The target is an (S)-ureidoglycine aminohydrolase cupin domain-containing protein from Alphaproteobacteria.

Target sequence: MSNLRVIRLSPDGDDVQGLSDWEDIPARRVLAGKEAKVRRHKFFVGDRSGGQVRVGVSEATAYSEKIDSYPKDEFMHVIEGSVTIIHDDGREETFVAGDSFFMPSGFNGVWKQTETIKKYFMVFDESVGG

Starting minibinder: GKLTEKEEEDMELFEYSLQELRNDLEGSMSPEELEAELAEFARNYAAAFEASDKGLMAADADNIH

Structure prediction before any mutation:
Amino acid sequence: MSNLRVIRLSPDGDDVQGLSDWEDIPARRVLAGKEAKVRRHKFFVGDRSGGQVRVGVSEATAYSEKIDSYPKDEFMHVIEGSVTIIHDDGREETFVAGDSFFMPSGFNGVWKQTETIKKYFMVFDESVGG
Amino acid sequence: GKLTEKEEEDMELFEYSLQELRNDLEGSMSPEELEAELAEFARNYAAAFEASDKGLMAADADNIH
């Protein structure tokens, strides 16, 4: 039995702790970007049959990453900054503050940031909980 | 041999992404610095492709995206 309540999300993260300390994005994930870093707060982490749900807010400094068979289904809402998604066929789409987008599991492409992004996220991650 | 459809799409993605990086950086640094950045990108891209091909995907527990 859980004692769940509706959870207010905030762009500032936890009411007391804010966002985590910055952590390095692993170098093996970086195509371009000096000292790429991320910080976040997870408002909710819930185990489900077949995977894990996470809901949070994150900031990541400018960098690019090759995405090969994205392991998660992820809804994202951009609070600040922007990101460009480059598809395998060269189609690009840029999402800016106020935009929302969904990256389905299995997606291939490039994640390109030329500025810091802050965003809400909701993830279903099949690689956890198995 | 002949490249698979996936390998051809990945080569195209590399070319598009490399051109986009050049576009982003051109004018902000010397030609020598630009070529160094593009070479580093190419090495990182090749390493990412090799890791994916071997099934060595980065399985981080926390969100980065």
């Amino acid at each position: 039995m859980s004692n769940l309540r509706v959870i207010r999300l905030s762009p500032d993260g936890d009411d007391v702790q804010g966002l985590s300390d910055w952590e390095d994005i692993p170098a093996r994930r970086v195509l371009a970007g000096k000292e790429a870093k991320v910080r976040r707060h997870k408002f909710f982490v819930g185990d489900r049959s077949g995977g894990q749900v996470r809901v949070g807010v994150s900031e990541a400094t400018a960098y690019s990453e090759k995405i090969d068979s994205y392991p998660k289904d992820e809804f994202m809402h951009v609070i600040e900054g922007s990101v460009t998604i480059i598809h395998d066929d060269g189609r690009e789409e840029t999402f800016v503050a106020g935009d929302s987008f969904f990256m389905p599991s299995g997606f291939n492409g490039v994640w390109k940031q030329t500025e810091t992004i802050k965003k809400y996220f909701m993830v279903f991650d099949e690689s956890v909980g198995g | 041999g002949k490249l698979t459809e996936k390998e051809e799409e990945d080569m195209e993605l590399f070319e598009y992404s490399l051109q986009e990086l050049r576009n982003d950086l051109e004018g902000s640094m010397s030609p020598e610095e630009l070529e160094a950045e593009l070479a580093e990108f190419a090495r990182n891209y090749a390493a990412a492709f090799e890791a994916s091909d071997k099934g060595l995907m980065a399985a981080d527990a926390d969100n980065i995206h």

All structures and effects on binding described here come from computation, not experiment.

## Variant 1: N63I

Asn63, in the binder's tail, hydrogen-bonds to target Arg40 and Arg54 and rests against Phe121. The N63I variant is predicted to bind about as well as the start, which is kept. Isoleucine lies against target Pro26 and Arg29 instead, so new nonpolar contact may offset the lost hydrogen bonds.

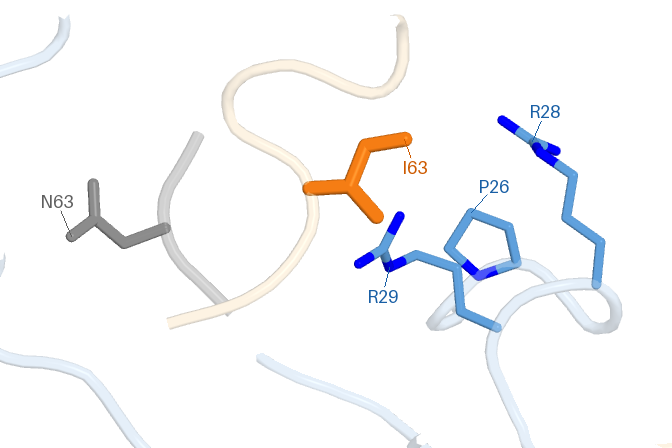
N63I near target Pro26, Arg28 and Arg29, with the old side chain overlaid in gray, the new one in orange and target residues in blue. These views use one predicted model apiece and draw its polar contacts as dashes; the text counts only contacts that most of the models share.

## Variant 2: A48W

Ala48, in the binder's second helix, sits against target Lys66. After A48W, the predicted affinity is lower. The model gives no reliable placement, but tryptophan may be too bulky for this spot.

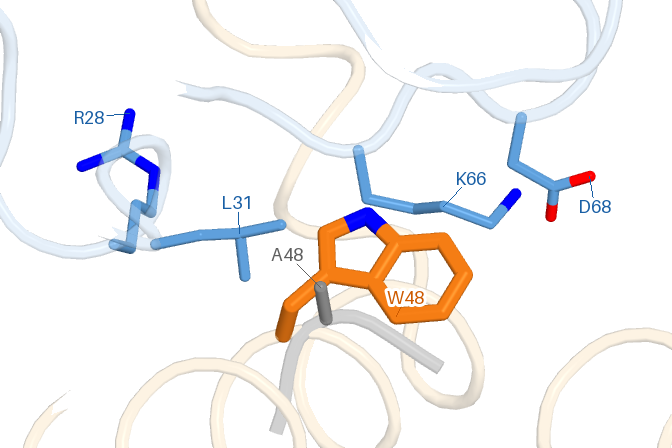
A48W near target Leu31, Lys66 and Asp68.

## Variant 3: D10N, E12L, L13Y, Y45R

In the binder's first helix, Asp10 forms a salt bridge with target Lys66, Glu12 grazes Asp88, and Leu13 covers Ile86, Asp88, Gly109 and Val110. Binder Tyr45 lies against target Leu31 and Lys66. The predicted binding outlook is strongly negative. Lost charge pairing or disturbed packing could be responsible, but the pose is uncertain and no change is isolated.

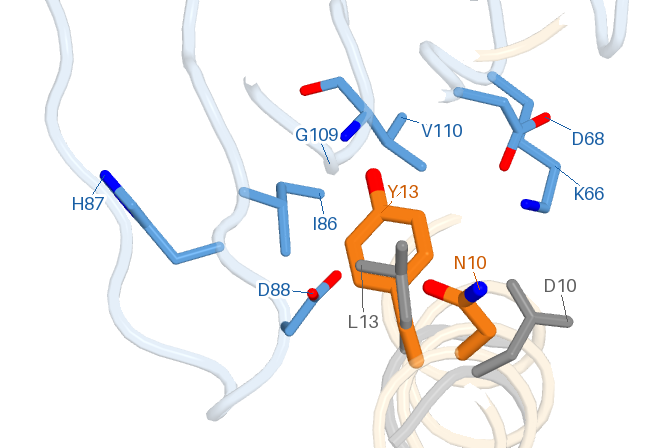
L13Y and D10N laid onto the earlier pose, near target Lys66, Asp88 and Val110.

## Variant 4: E9I, D10L, S17R, F49N

Binder Glu9 lies near the like-charged target Asp88, and binder Asp10 pairs with target Lys66. The binder's Ser17 skims target Ile86 and Val110, and its Phe49 skims Lys66. Carrying these changes, the binder forms a much weaker predicted interaction than the best design so far. No dependable pose emerges. Asp10 is again replaced, which suggests, without proving, that its salt bridge matters.

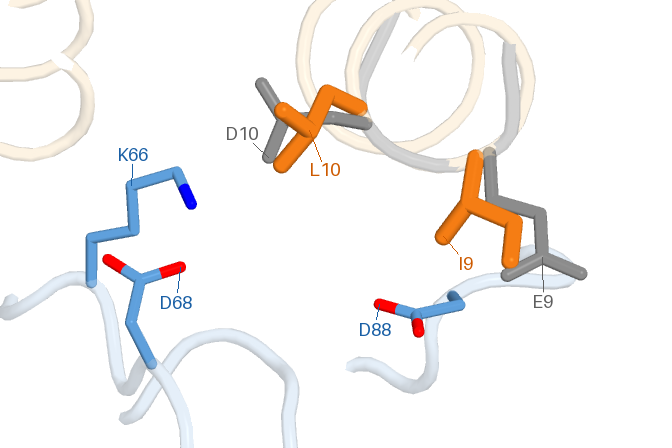
D10L and E9I laid onto the earlier pose, near target Lys66, Asp68 and Asp88.

## Variant 5: E40Y

Glu40, in the binder's second helix, has no consistent contact with the target. The E40Y variant is predicted to bind far worse. Its placement is uncertain, and the contacts do not explain the loss.

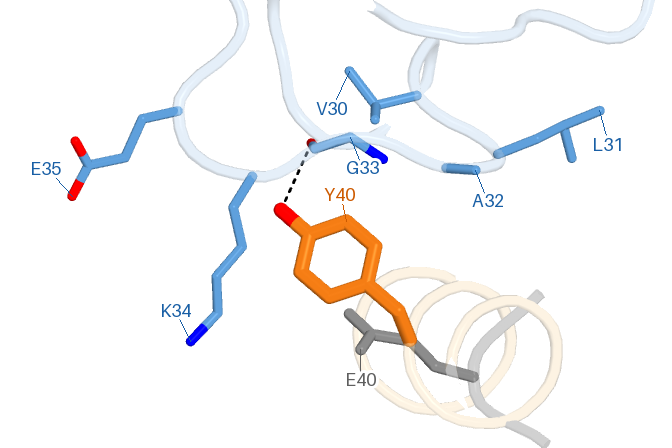
E40Y beside the target stretch from Val30 to Glu35.

## Variant 6: E20S

Glu20, in the binder's first helix, touches target Ile86 and forms a salt bridge with Lys112, but also presses against the acidic Glu92. After E20S, the predicted affinity is higher, making this the best design so far. Serine hydrogen-bonds to target Glu92 and Lys112, while binder Tyr16 and Ser17 gain packing. A small, neutral hydroxyl probably suits this mixed-charge patch because it can engage either charge without repulsion.

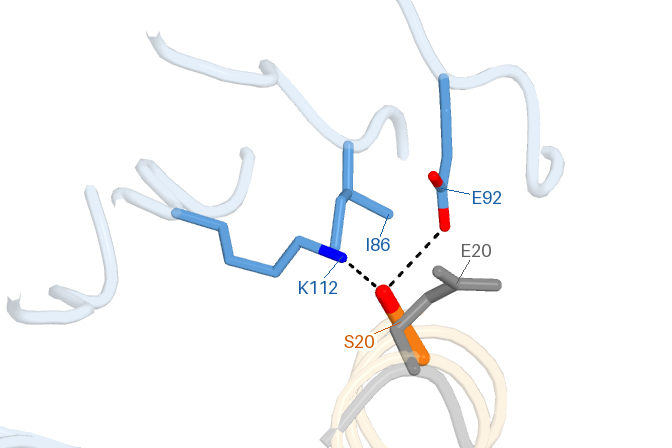
E20S with target Ile86, Glu92 and Lys112.

## Variant 7: F41L

Phe41, in the binder's second helix, rests on target Leu31. For F41L, the computed binding outlook is strongly negative, with no trustworthy pose. Leucine is also hydrophobic, so the ring's size or flat shape may be what counts.

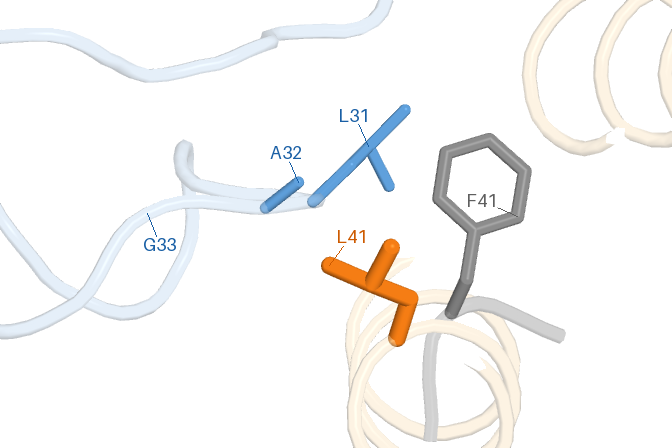
F41L with target Leu31, Ala32 and Gly33.

## Variant 8: S17F, N44L, M57Y, A61D

Binder Ser17 touches target Val110, and binder Asn44 hydrogen-bonds to the backbone of target Val30 and Leu31. In the binder's tail, Met57 holds target Arg29, while Ala61 has no steady partner. With these changes, the modelled interaction is weaker than that of the best design so far.

The new Phe17 and Tyr57 pack more widely, and Asp61 forms salt bridges with target Arg28 and Arg29. However, binder Leu44 cannot make asparagine's side-chain hydrogen bonds, and binder Leu13 loses some packing. Those losses may outweigh the gains.

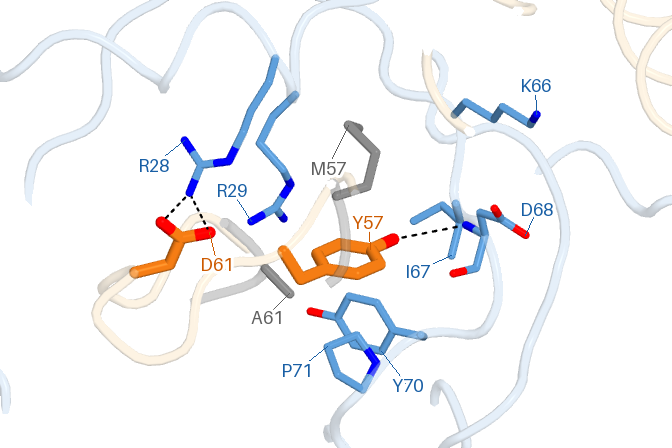
M57Y and A61D near target Arg28, Arg29, Asp68 and Tyr70.

## Variant 9: E9R, L21P, F41Y, M57L

Binder Glu9, Leu21, Phe41 and Met57 touch target Asp88, Ala32, Leu31 and Arg29, respectively. This variant is predicted to bind far worse and cannot be placed reliably. Proline is a plausible culprit because it interrupts a helix's backbone hydrogen bonds, though it is not tested alone.

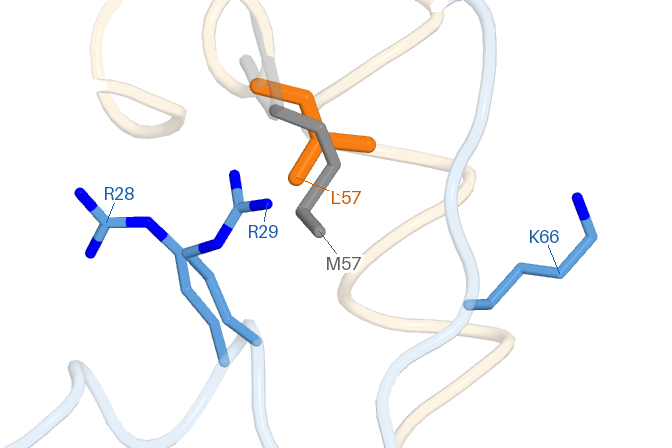
M57L near target Arg28, Arg29 and Lys66.

## Variant 10: L13S, M57D, N63V, H65K

Binder Leu13 covers the patch around target Gly109. In the binder's tail, Met57 meets target Arg29, Asn63 now only grazes Pro26 and Arg40, and His65 leans on Trp111. After these changes, the predicted affinity is much lower. The new contacts are uncertain, but making two hydrophobic residues polar probably costs packing.

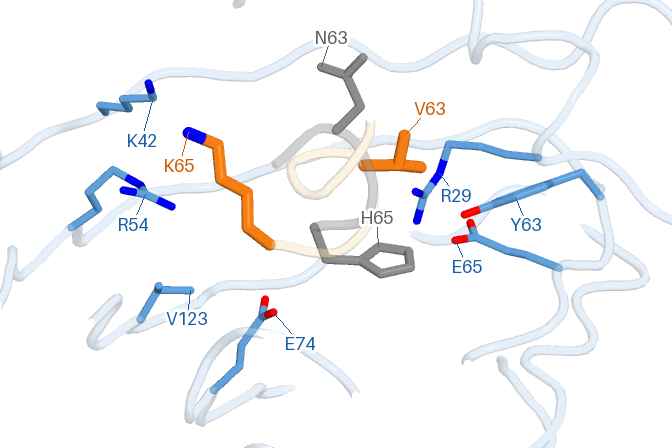
H65K and N63V near target Arg54, Tyr63 and Glu65.

## Variant 11: F49V

Phe49, in the binder's second helix, hardly reaches target Lys66. The predicted binding outlook for F49V is strongly positive, and it joins E20S in the best design so far. Valine settles against that lysine. The smaller side chain may fit better beside its hydrocarbon stem, although this modest difference does not fully explain so large a gain.

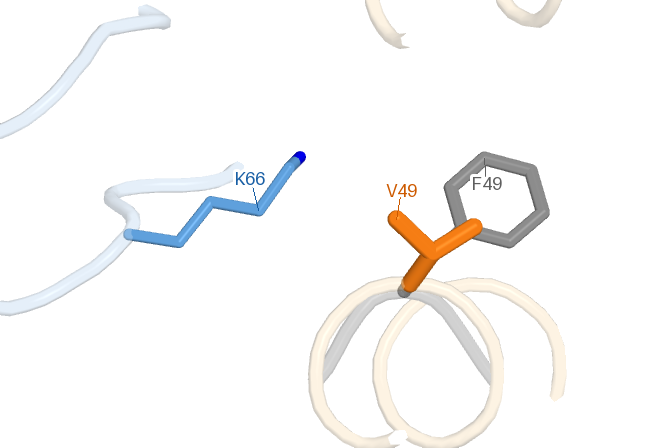
F49V with target Lys66.

## Variant 12: E9K, L13Y, F41L, H65N

Binder Glu9 and Leu13 both meet target Asp88, and binder Phe41 meets Leu31. The binder's His65 hydrogen-bonds to target Tyr63, Glu65 and Lys119 and nestles among Ile67, Tyr70 and Trp111. Carrying these changes, the binder is expected to interact far more weakly than the best design so far. Its pose is unresolved. F41L fares badly alone and could be enough to explain this.

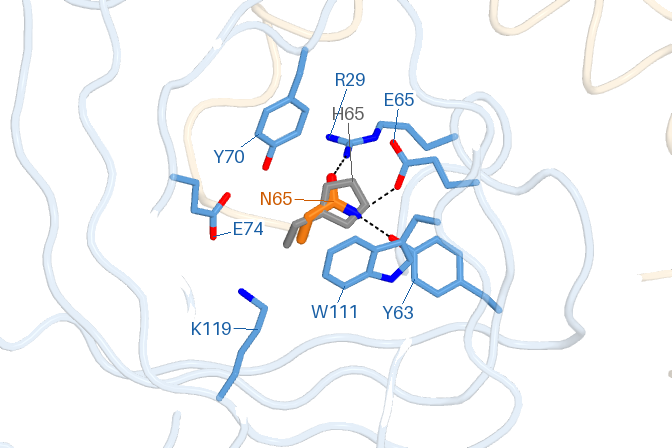
H65N near target Tyr63, Glu65, Tyr70 and Trp111.

## Variant 13: E9R, E12R, F41Y, S52D

Binder Glu9 and Glu12 put negative charge near target Asp88, while binder Phe41 and Ser52 touch target Leu31 and Asp68, respectively. This variant is predicted to bind better, and all its changes are carried forward.

Binder Arg12 forms a salt bridge with target Asp88, and binder Arg9 lies along Asp88 and Asn108. The new Tyr41 keeps a ring on target Leu31 and also reaches Ala32. Turning repulsion into attraction plausibly helps, even though binder Asp52 now faces the like-charged target Asp68. No single change can take the credit.

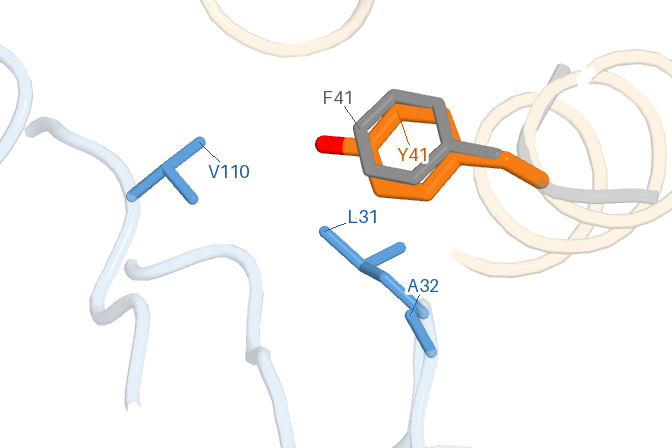
F41Y with target Leu31, Ala32 and Val110.

## Variant 14: N63F

Binder Asn63 engages target Arg40, Arg54 and Phe121, as at the start. After N63F, the predicted affinity is about the same, so asparagine stays. Like isoleucine earlier, phenylalanine moves against target Arg29, suggesting that this position can trade hydrogen bonds for packing.

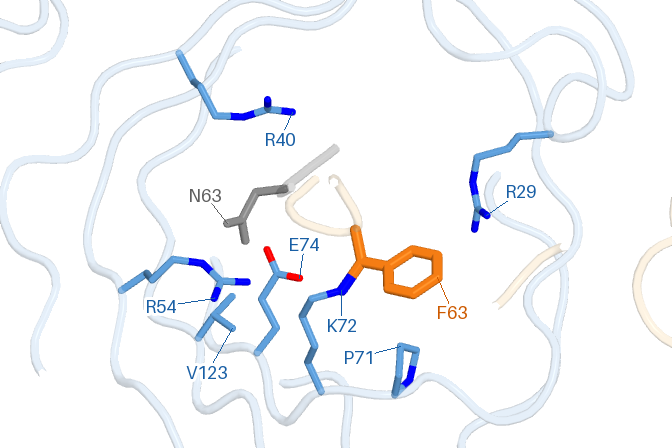
N63F near target Arg29, Arg40 and Arg54.

## Variant 15: A48Q, D52A, A58R, D60M

Binder Ala48 and Asp52 touch target Lys66 and Asp68, respectively. In the binder's tail, Ala58 brushes target Arg29, and Asp60 forms salt bridges with Arg28 and Arg29. The computed binding outlook is negative. Binder Gln48 gains hydrogen bonds to the target backbone, but the other new residues make little contact. Losing the Asp60 salt bridges is one likely cost.

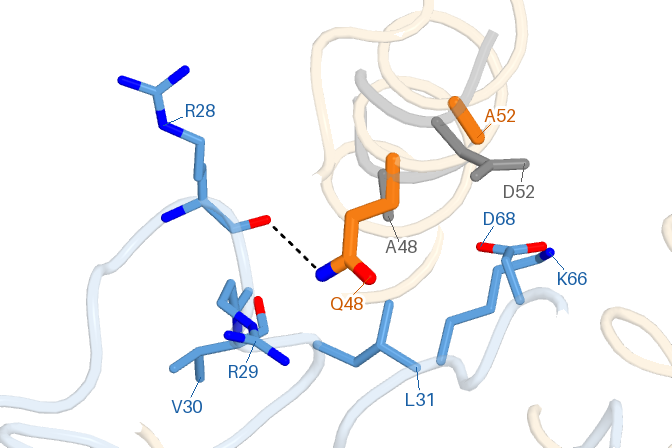
A48Q and D52A near target Arg28, Val30, Lys66 and Asp68.

## Variant 16: A59L

Ala59, in the binder's tail, makes glancing contact with target Arg28. With A59L, the predicted interaction roughly matches that of the best design so far, which is retained. Leucine's contact is just as light, so its extra bulk probably goes unused.

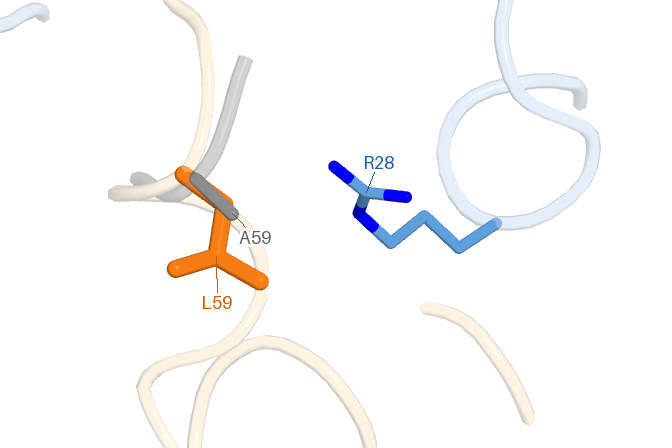
A59L with target Arg28.

## Variant 17: M57E

Binder Met57 lies against target Arg28 and Arg29, and its backbone hydrogen-bonds to the latter. The M57E variant is predicted to bind far worse, with no reliable pose. An acid beside arginines looks attractive, but this position probably depends more on packing along their side chains.

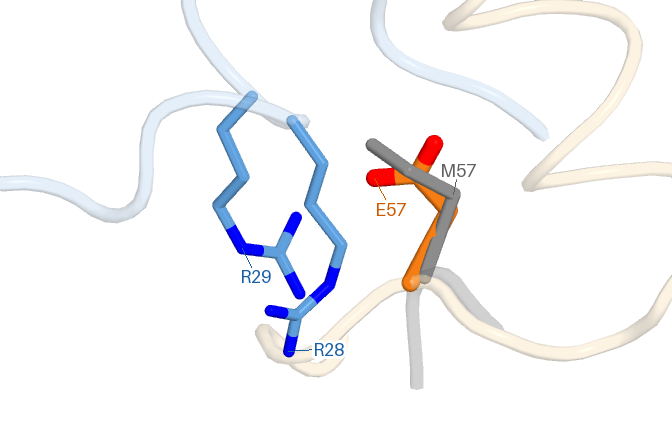
M57E laid onto the earlier pose, with target Arg28 and Arg29.

## What the predictions favor

The best design overall is variant 13, which carries E9R, E12R, E20S, F41Y, F49V and S52D and is predicted to bind far better than the start.

Final sequence: GKLTEKEERDMRLFEYSLQSLRNDLEGSMSPEELEAELAEYARNYAAAVEADDKGLMAADADNIH

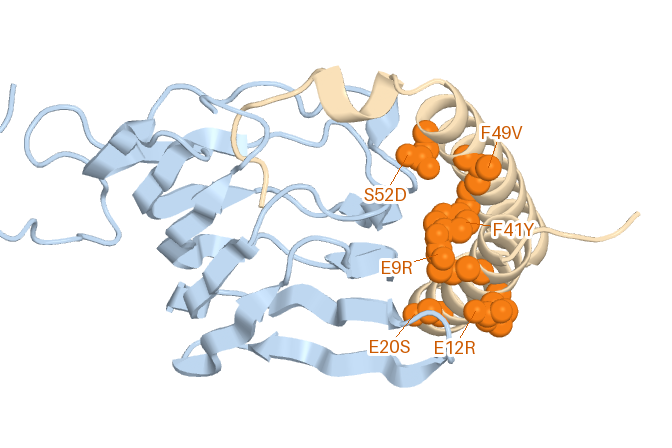
The final complex, with the target pale blue, the binder pale orange and side chains that differ from the start as orange spheres.

On the binder's first helix, the predictions favor a small hydrogen-bonding residue at position 20, facing target Glu92 and Lys112. They also support arginines at 9 and 12 near target Asp88, leucine at 13 and an acid at 10 for target Lys66, though only through combined changes.

On the second helix, they favor an aromatic ring at 41 against target Leu31, compact nonpolar residues at 48 and 49 against target Lys66, and probably asparagine at 44 to bond with the target backbone. In the tail, the favored design keeps Met57 for packing and Asp60 for charge pairing with target Arg28 and Arg29, with binder His65 tucked among the target's aromatic residues. Binder positions 59 and 63 tolerate the hydrophobic replacements tried singly.

The predictions argue against tryptophan at binder position 48, leucine at 41, tyrosine at 40 and an acid at 57, and less directly against proline within the first helix.